# A nanobody against a DUF309 protein, one replacement at a time

The target, a DUF309 domain-containing protein: MNPEAKQENLRRGLELFNQRRFFDCHEALEAIWLEESESEKPFYQGLIQVAAGFHQLLEKRNPKGALSLVGAGAEKLRRYPPDSHGLDVAGLLRALEPWLAHLAAHGPTDDPPLPLLRPSR

The starting binder, a nanobody: EVQLVESGGGLVQPGGSLTLSCAASGFTFSEFIMAWYRQAPGKKRELVAGIRVNGHTNYADSVKGRFTISRDNAKNSVYLQMNSLRAEDTAVYYCAAFNILPTGPPSRGGYWGQGTLVTVSS

In silico complex, binder last:
């Protein structure tokens, strides 16, 4: 995949994530992951797992699967710089913290805001 | 035990065609991304084609329009139809299987065959 096609797939994945089209988001990121270097594959897998986790929660009504996937995704993303690939990874991770606590406690409280995946500043 | 067994490699003239096959066992085939990678001598291994669980495909730019990946979930098999072969397509071709959604270390998600040699030469 050439750099321009990679950037377009990343832009589309980010857009789909923020539109809450989590299944489509994970498919766009898989295209990048297939060609990515071994050192960067875990970064994209982390994003894919977060998107797949919210898909499990919202479309499949599977909060146990969501906790597992979002947790695994967040763990991978923590290994990378906060602005990796021009994305606000730190902001995403901050938004995931209340979700992980909410899912782990079987959430008697209101759902936290759904996360956004933004360009870094 | 997981096995991926490639077949169909061989010697072919430029412009010729080959079909590679990969027979899979030991895992739930329909849940895995299947892909073909290749490695020429002295070069890094590169993606040739991938086919995802929903059937969507990805191709390296160098093979678009010439190669076609397909899968048959009933036969636990993935195929690579290679047309209009060129000398630069000479490589060992590897079948690979991935399930990138399971939790755990990334190194546990991939399986690889032993490879099949394709030689394109006059």
């Amino acid at each position: 995949m050439n750099p321009e096609a990679k950037q377009e797939n990343l832009r589309r994945g980010l857009e789909l994530f923020n539109q809450r089209r989590f299944f489509d988001c994970h498919e766009a990121l898989e295209a990048i992951w297939l060609e990515e270097s071994e050192s960067e594959k875990p970064f994209y897998q982390g994003l894919i797992q977060v998107a797949a986790g919210f898909h499990q929660l919202l479309e499949k009504r599977n909060p146990k699967g969501a906790l597992s996937l979002v947790g695994a995704g967040a763990e991978k993303l923590r290994r990378y710089p906060p602005d990796s690939h021009g994305l606000d990874v730190a902001g995403l991770l901050r938004a995931l913290e209340p979700w992980l606590a909410h899912l782990a406690a079987h959430g008697p409280t209101d759902d936290p805001p759904l996360p956004l995946l933004r360009p870094s500043r | 035990e997981v096995q991926l067994v490639e077949s169909g490699g061989g010697l072919v003239q430029p412009g010729g065609s080959l079909t590679l096959s990969c027979a899979a066992s030991g895992f739930t085939f329909s849940e895995f991304i299947m892909a073909w990678y290749r490695q020429a001598p002295g070069k890094k291994r590169e993606l040739v084609a991938g086919i995802r669980v929903n059937g969507h495909t990805n191709y390296a730019d160098s093979v678009k329009g010439r190669f076609t990946i397909s899968r048959d979930n009933a036969k636990n098999s993935v195929y690579l139809q290679m047309n209009s072969l060129r000398a630069e397509d000479t490589a060992v071709y590897y079948c690979a299987a991935f399930n990138i959604l399971p939790t755990g270390p990334p190194s546990r998600g991939g399986y690889w065959g032993q490879g099949t040699l394709v030689t394109v030469s006059s």

The site is largely helical. The nanobody's framework, CDR1 and CDR2 meet the target's stretch from Glu27 to Glu35, while CDR3 reaches across target Trp33 toward Gln45, Ile48, Gln49 and Ser68. Residues are numbered sequentially along each chain, not by an antibody scheme.

Every structure and outcome here is a computed prediction, untested by experiment. Each mutant of the binder is compared with the parent, the best design so far.

## CDR3 and CDR1 near target Trp33 and Glu30

Problem: Binder Phe98 rests against target Trp33. What is the expected effect of Phe98→Leu on binding?

Solution: Little change is expected, and the parent stays. Leucine still meets Trp33, and binder Leu101 picks up target Leu69. An aromatic ring seems dispensable here.

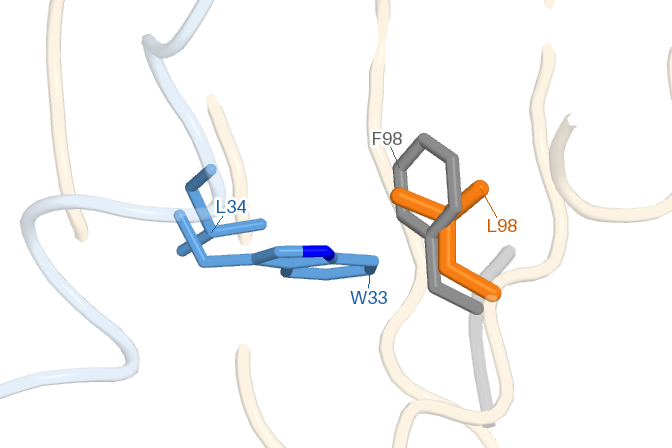
Phe98→Leu beside target Trp33 and Leu34, with the old side chain gray, the new one orange and target residues blue. These views use one predicted model apiece and draw its polar contacts as dashes; some don't hold up in repeat predictions, and the text doesn't count them.

Problem: Binder Ile100 nestles among target Glu30, Trp33, Gln45 and Ile48, its backbone hydrogen-bonded to Gln45. Is predicted binding lower or higher after Ile100→Asn?

Solution: Lower. The pose shifts, and asparagine only grazes target His26 and Glu30. A small polar amide is probably a poor filling for this partly greasy patch.

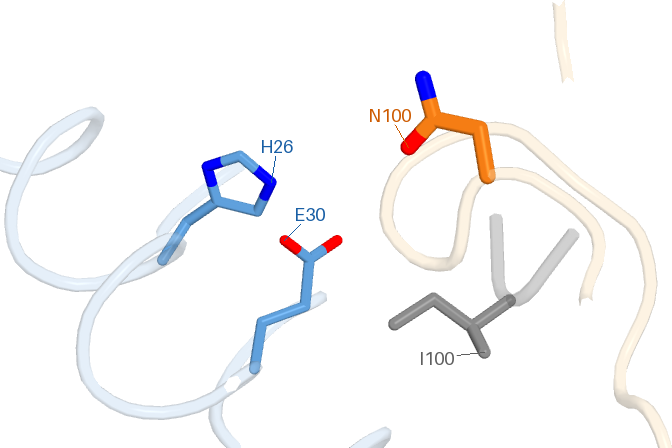
Ile100→Asn near target His26 and Glu30, with the old binder laid onto the new pose.

Problem: Binder Ile33, in CDR1, leans on target Glu30. True or false: Ile33→His would boost predicted affinity.

Solution: False; it falls sharply. The mutant cannot be placed reliably on the target, so there are no contacts to explain the loss.

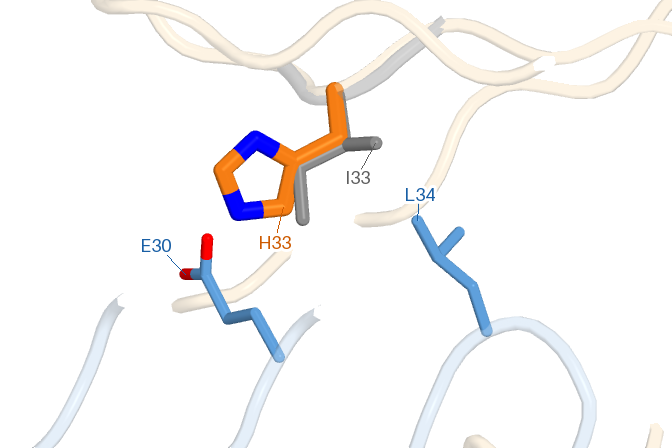
Ile33→His laid onto the parent's pose, near target Glu30 and Leu34.

## CDR2 and the far side of the site

Problem: Binder Asn58, in CDR2, touches target Leu34. What should Asn58→Gln do to binding?

Solution: It is expected to enhance binding, and this mutant becomes the parent. Gln58 lies against target Ala31 and Leu34 and hydrogen-bonds to Glu35 and the Ala31 backbone, though binder Arg52 loses its bond to the target's Glu27 backbone. The extra methylene probably brings the amide within reach of its partners.

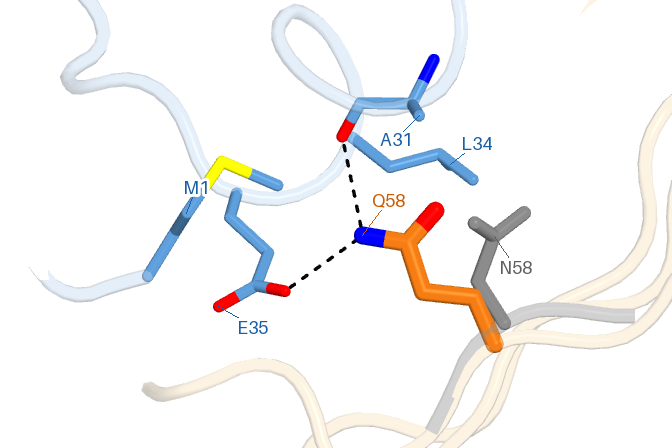
Asn58→Gln with target Met1, Ala31, Leu34 and Glu35.

Problem: In this parent, binder Thr103 in CDR3 contacts target Ser68 and Leu69. Is modelled binding lower or higher after Thr103→Gln?

Solution: Essentially the same, so threonine stays. Glutamine touches and hydrogen-bonds to Ser68 but leaves Leu69, perhaps an even trade.

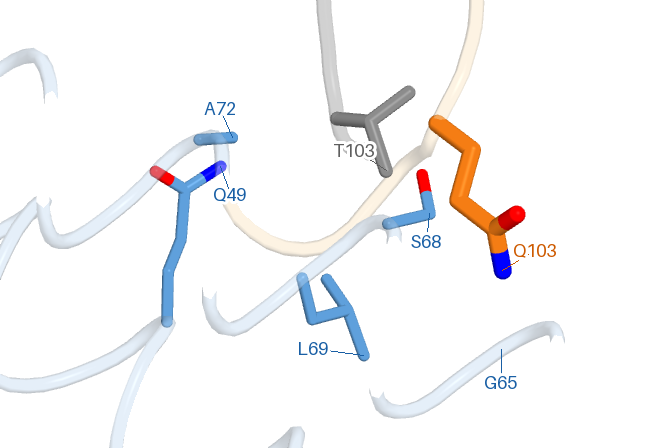
Thr103→Gln among target Gln49, Gly65, Ser68, Leu69 and Ala72.

Problem: Binder Gln58 touches target Leu34 and hydrogen-bonds to Ala31 and Glu35. True or false: Gln58→Phe would raise computed affinity.

Solution: False; it drops steeply, and no trustworthy pose emerges. The ring cannot make the amide's hydrogen bonds and may also be too bulky.

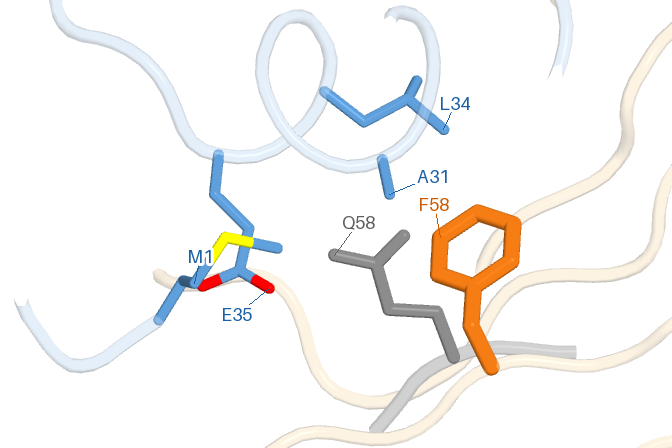
Gln58→Phe with target Met1, Ala31, Leu34 and Glu35.

Problem: Binder Arg52, in CDR2, now only brushes target Glu27, Glu30, Ala31 and Leu34. What effect is expected from Arg52→Lys?

Solution: Practically none, and arginine stays. Lysine forms a salt bridge with Glu30 and a hydrogen bond to the Glu27 backbone. The cost of shedding water from these groups may offset the gain.

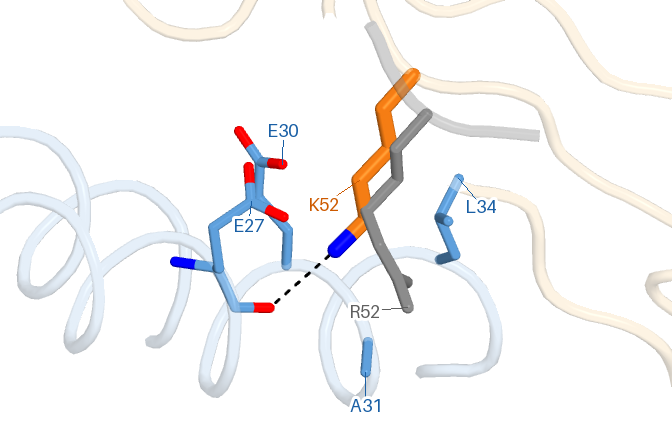
Arg52→Lys with target Glu27, Glu30, Ala31 and Leu34.

## CDR3 along target Trp33, Gln45 and Ile48

Problem: Binder Phe98 still sits against target Trp33. Is predicted binding weaker or stronger after Phe98→Arg?

Solution: Much weaker. Arginine keeps the Trp33 contact but brings its positive charge close to target Lys41, which likely repels it.

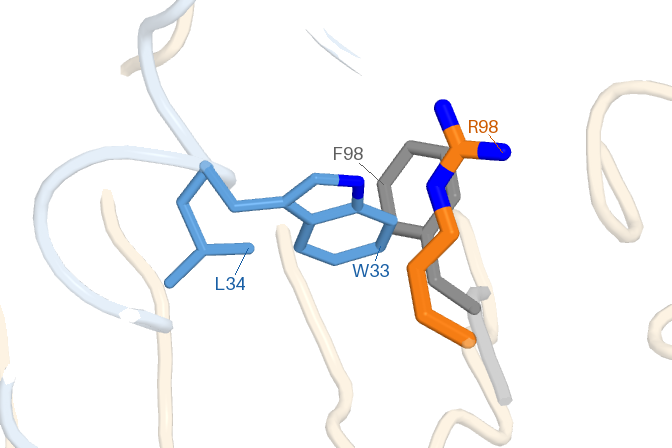
Phe98→Arg beside target Trp33 and Leu34.

Problem: Binder Ile100 contacts target Glu30, Trp33, Gln45 and Ile48, with a backbone bond to Gln45. True or false: Ile100→Leu would boost predicted affinity.

Solution: True, and the replacement is carried forward. Leucine gives up Glu30, keeps the other contacts and adds a backbone hydrogen bond to target Gln49. Moving the side chain's branch outward may let the main chain settle better while preserving hydrophobic packing.

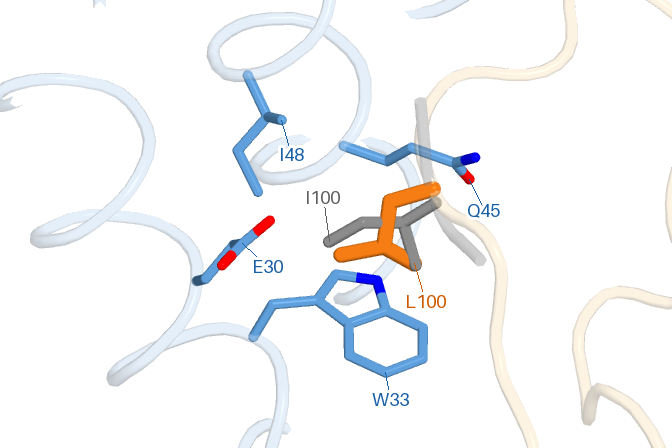
Ile100→Leu among target Glu30, Trp33, Gln45 and Ile48.

Problem: Binder Asn99 hardly reaches target Gln45. How is Asn99→Pro expected to affect binding?

Solution: It is predicted to diminish binding greatly. Proline finds no lasting contact, and its neighbor Leu100 loses both its packing against target Trp33 and its backbone bonds to Gln45 and Gln49. The rigid ring probably distorts the loop.

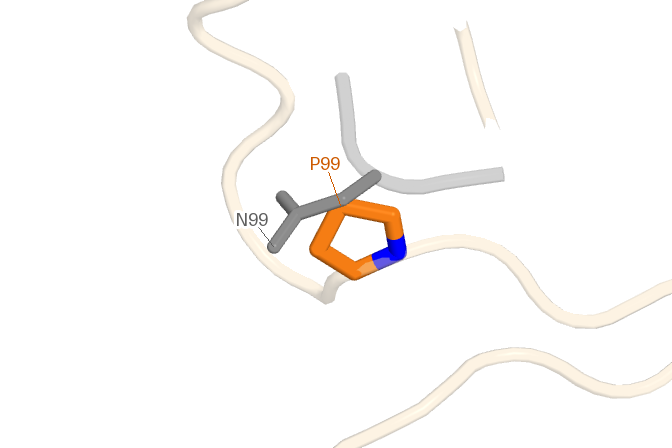
Asn99→Pro, with no target residue close enough to draw.

Problem: Binder Leu101 skims target Ile48, Gln49, Ala52 and Leu69. Is computed binding lower or higher after Leu101→Tyr?

Solution: Lower. Yet tyrosine hydrogen-bonds to target His26 and Glu30 and presses against His26, Ile48 and Ala52. These added contacts do not explain the decline.

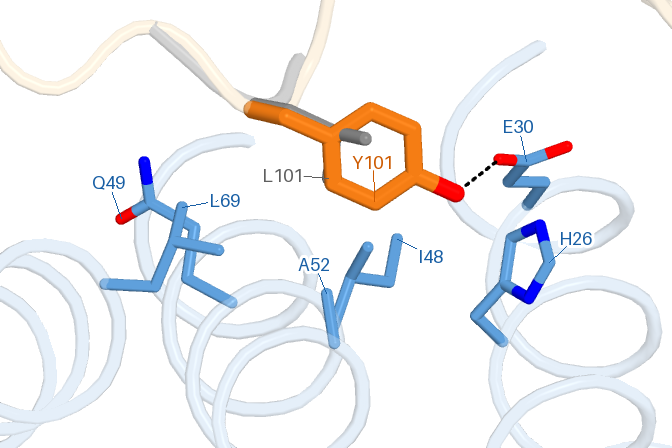
Leu101→Tyr among target His26, Glu30, Ile48, Gln49, Ala52 and Leu69.

Problem: Binder Phe98 now touches both Trp33 and Leu34 of the target. True or false: Phe98→Gln would increase modelled affinity.

Solution: False; it goes down. Glutamine retains only Trp33. Binder Tyr37 gains a hydrogen bond to target Lys41, and binder Leu100 meets target Glu30, but these apparently cannot make up for losing a nonpolar side chain.

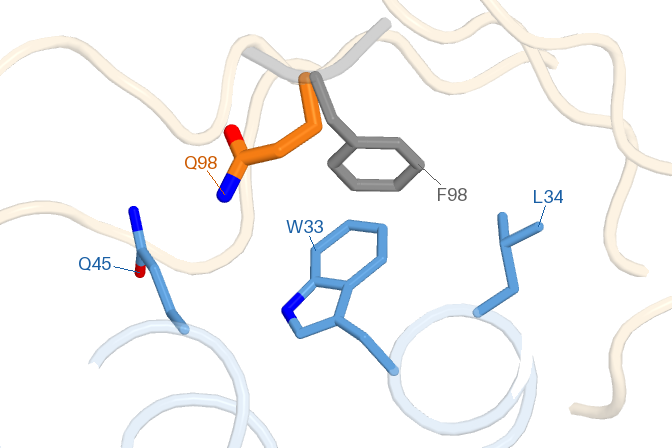
Phe98→Gln with target Trp33, Leu34 and Gln45.

## Around target Glu38, Gln49 and Glu35

Problem: Binder Arg108, in CDR3, makes glancing contact with target Glu38. What is the expected effect of Arg108→Pro?

Solution: Predicted binding stays level, and the parent is kept. Proline has no stable contact with the target, which suggests that this position contributes little.

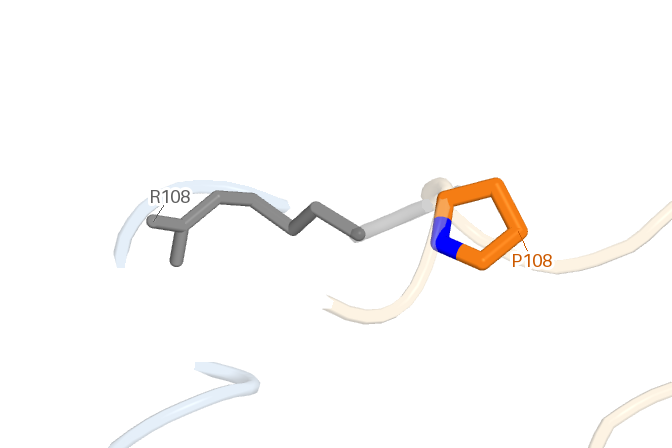
Arg108→Pro, with the old binder laid onto the new pose and no target residue near enough to draw.

Problem: Binder Pro102, in CDR3, lightly touches target Gln49. Is predicted binding lower or higher after Pro102→Tyr?

Solution: Higher, making this mutant the parent. The Tyr102 backbone hydrogen-bonds to Gln49. Binder Leu100 and Leu101 gain target Glu30 and Ala52 respectively, while binder Phe98 loses target Leu34. The benefit may owe more to freeing the backbone from proline than to the tyrosine ring.

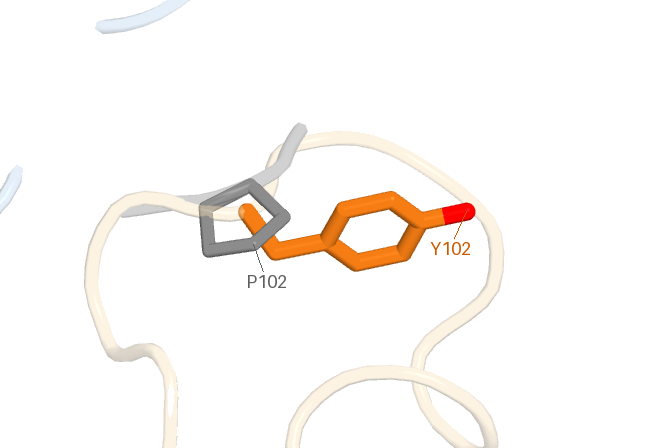
Pro102→Tyr, with no target residue close enough to draw.

Problem: Binder Gln58 lies against target Ala31 and Leu34, hydrogen-bonding to Glu35 and the Ala31 backbone. True or false: Gln58→Arg would boost predicted affinity.

Solution: False; it declines, so glutamine stays. Arginine touches Ala31 and forms a salt bridge with Glu35, but loses Leu34 and the backbone bond. Binder Arg52 also parts from Ala31. Fit seems to matter more here than opposite charge.

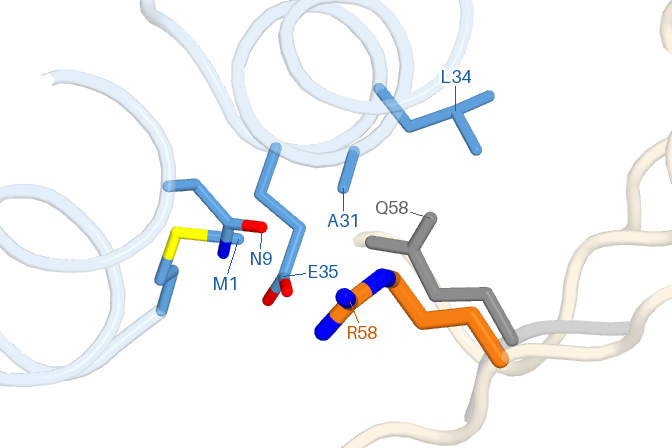
Gln58→Arg with target Met1, Asn9, Ala31, Leu34 and Glu35.

## The whole interface

The best design carries Asn58→Gln + Ile100→Leu + Pro102→Tyr. It is predicted to bind far better than the start, with a confidently modelled interface.

Its sequence: EVQLVESGGGLVQPGGSLTLSCAASGFTFSEFIMAWYRQAPGKKRELVAGIRVNGHTQYADSVKGRFTISRDNAKNSVYLQMNSLRAEDTAVYYCAAFNLLYTGPPSRGGYWGQGTLVTVSS

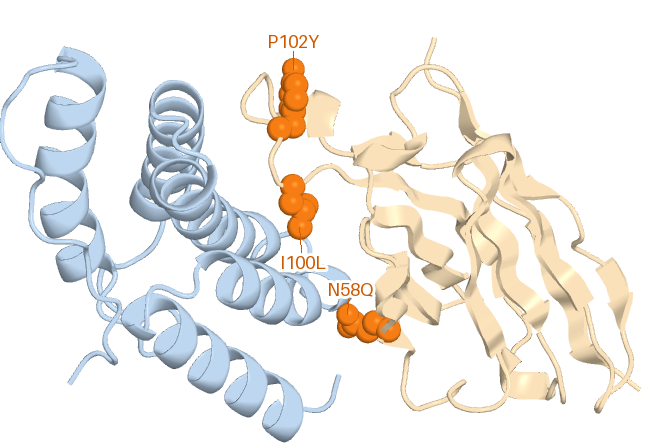
The final complex, with the target pale blue, the binder pale orange and side chains that differ from the start as orange spheres.

What does this target want? The predictions favor a CDR3 that lays nonpolar side chains on the helices while its backbone hydrogen-bonds to target Gln45 and Gln49. In the binder, that means phenylalanine or leucine at 98, leucine at 100 and 101, and tyrosine over proline at 102. In CDR2, they favor glutamine at 58, bridging target Ala31 and Glu35. Binder Tyr37, Leu47 and Asn54 add contacts but are not varied here, while positions 52, 103 and 108 each tolerate the replacement tried.

The predictions argue against polar side chains at binder positions 98 and 100, especially positive charge near target Lys41. They also disfavor histidine at binder position 33, phenylalanine or arginine at 58, tyrosine at 101, and proline at 99, where a residue that scarcely meets the target appears to hold its neighbor in place.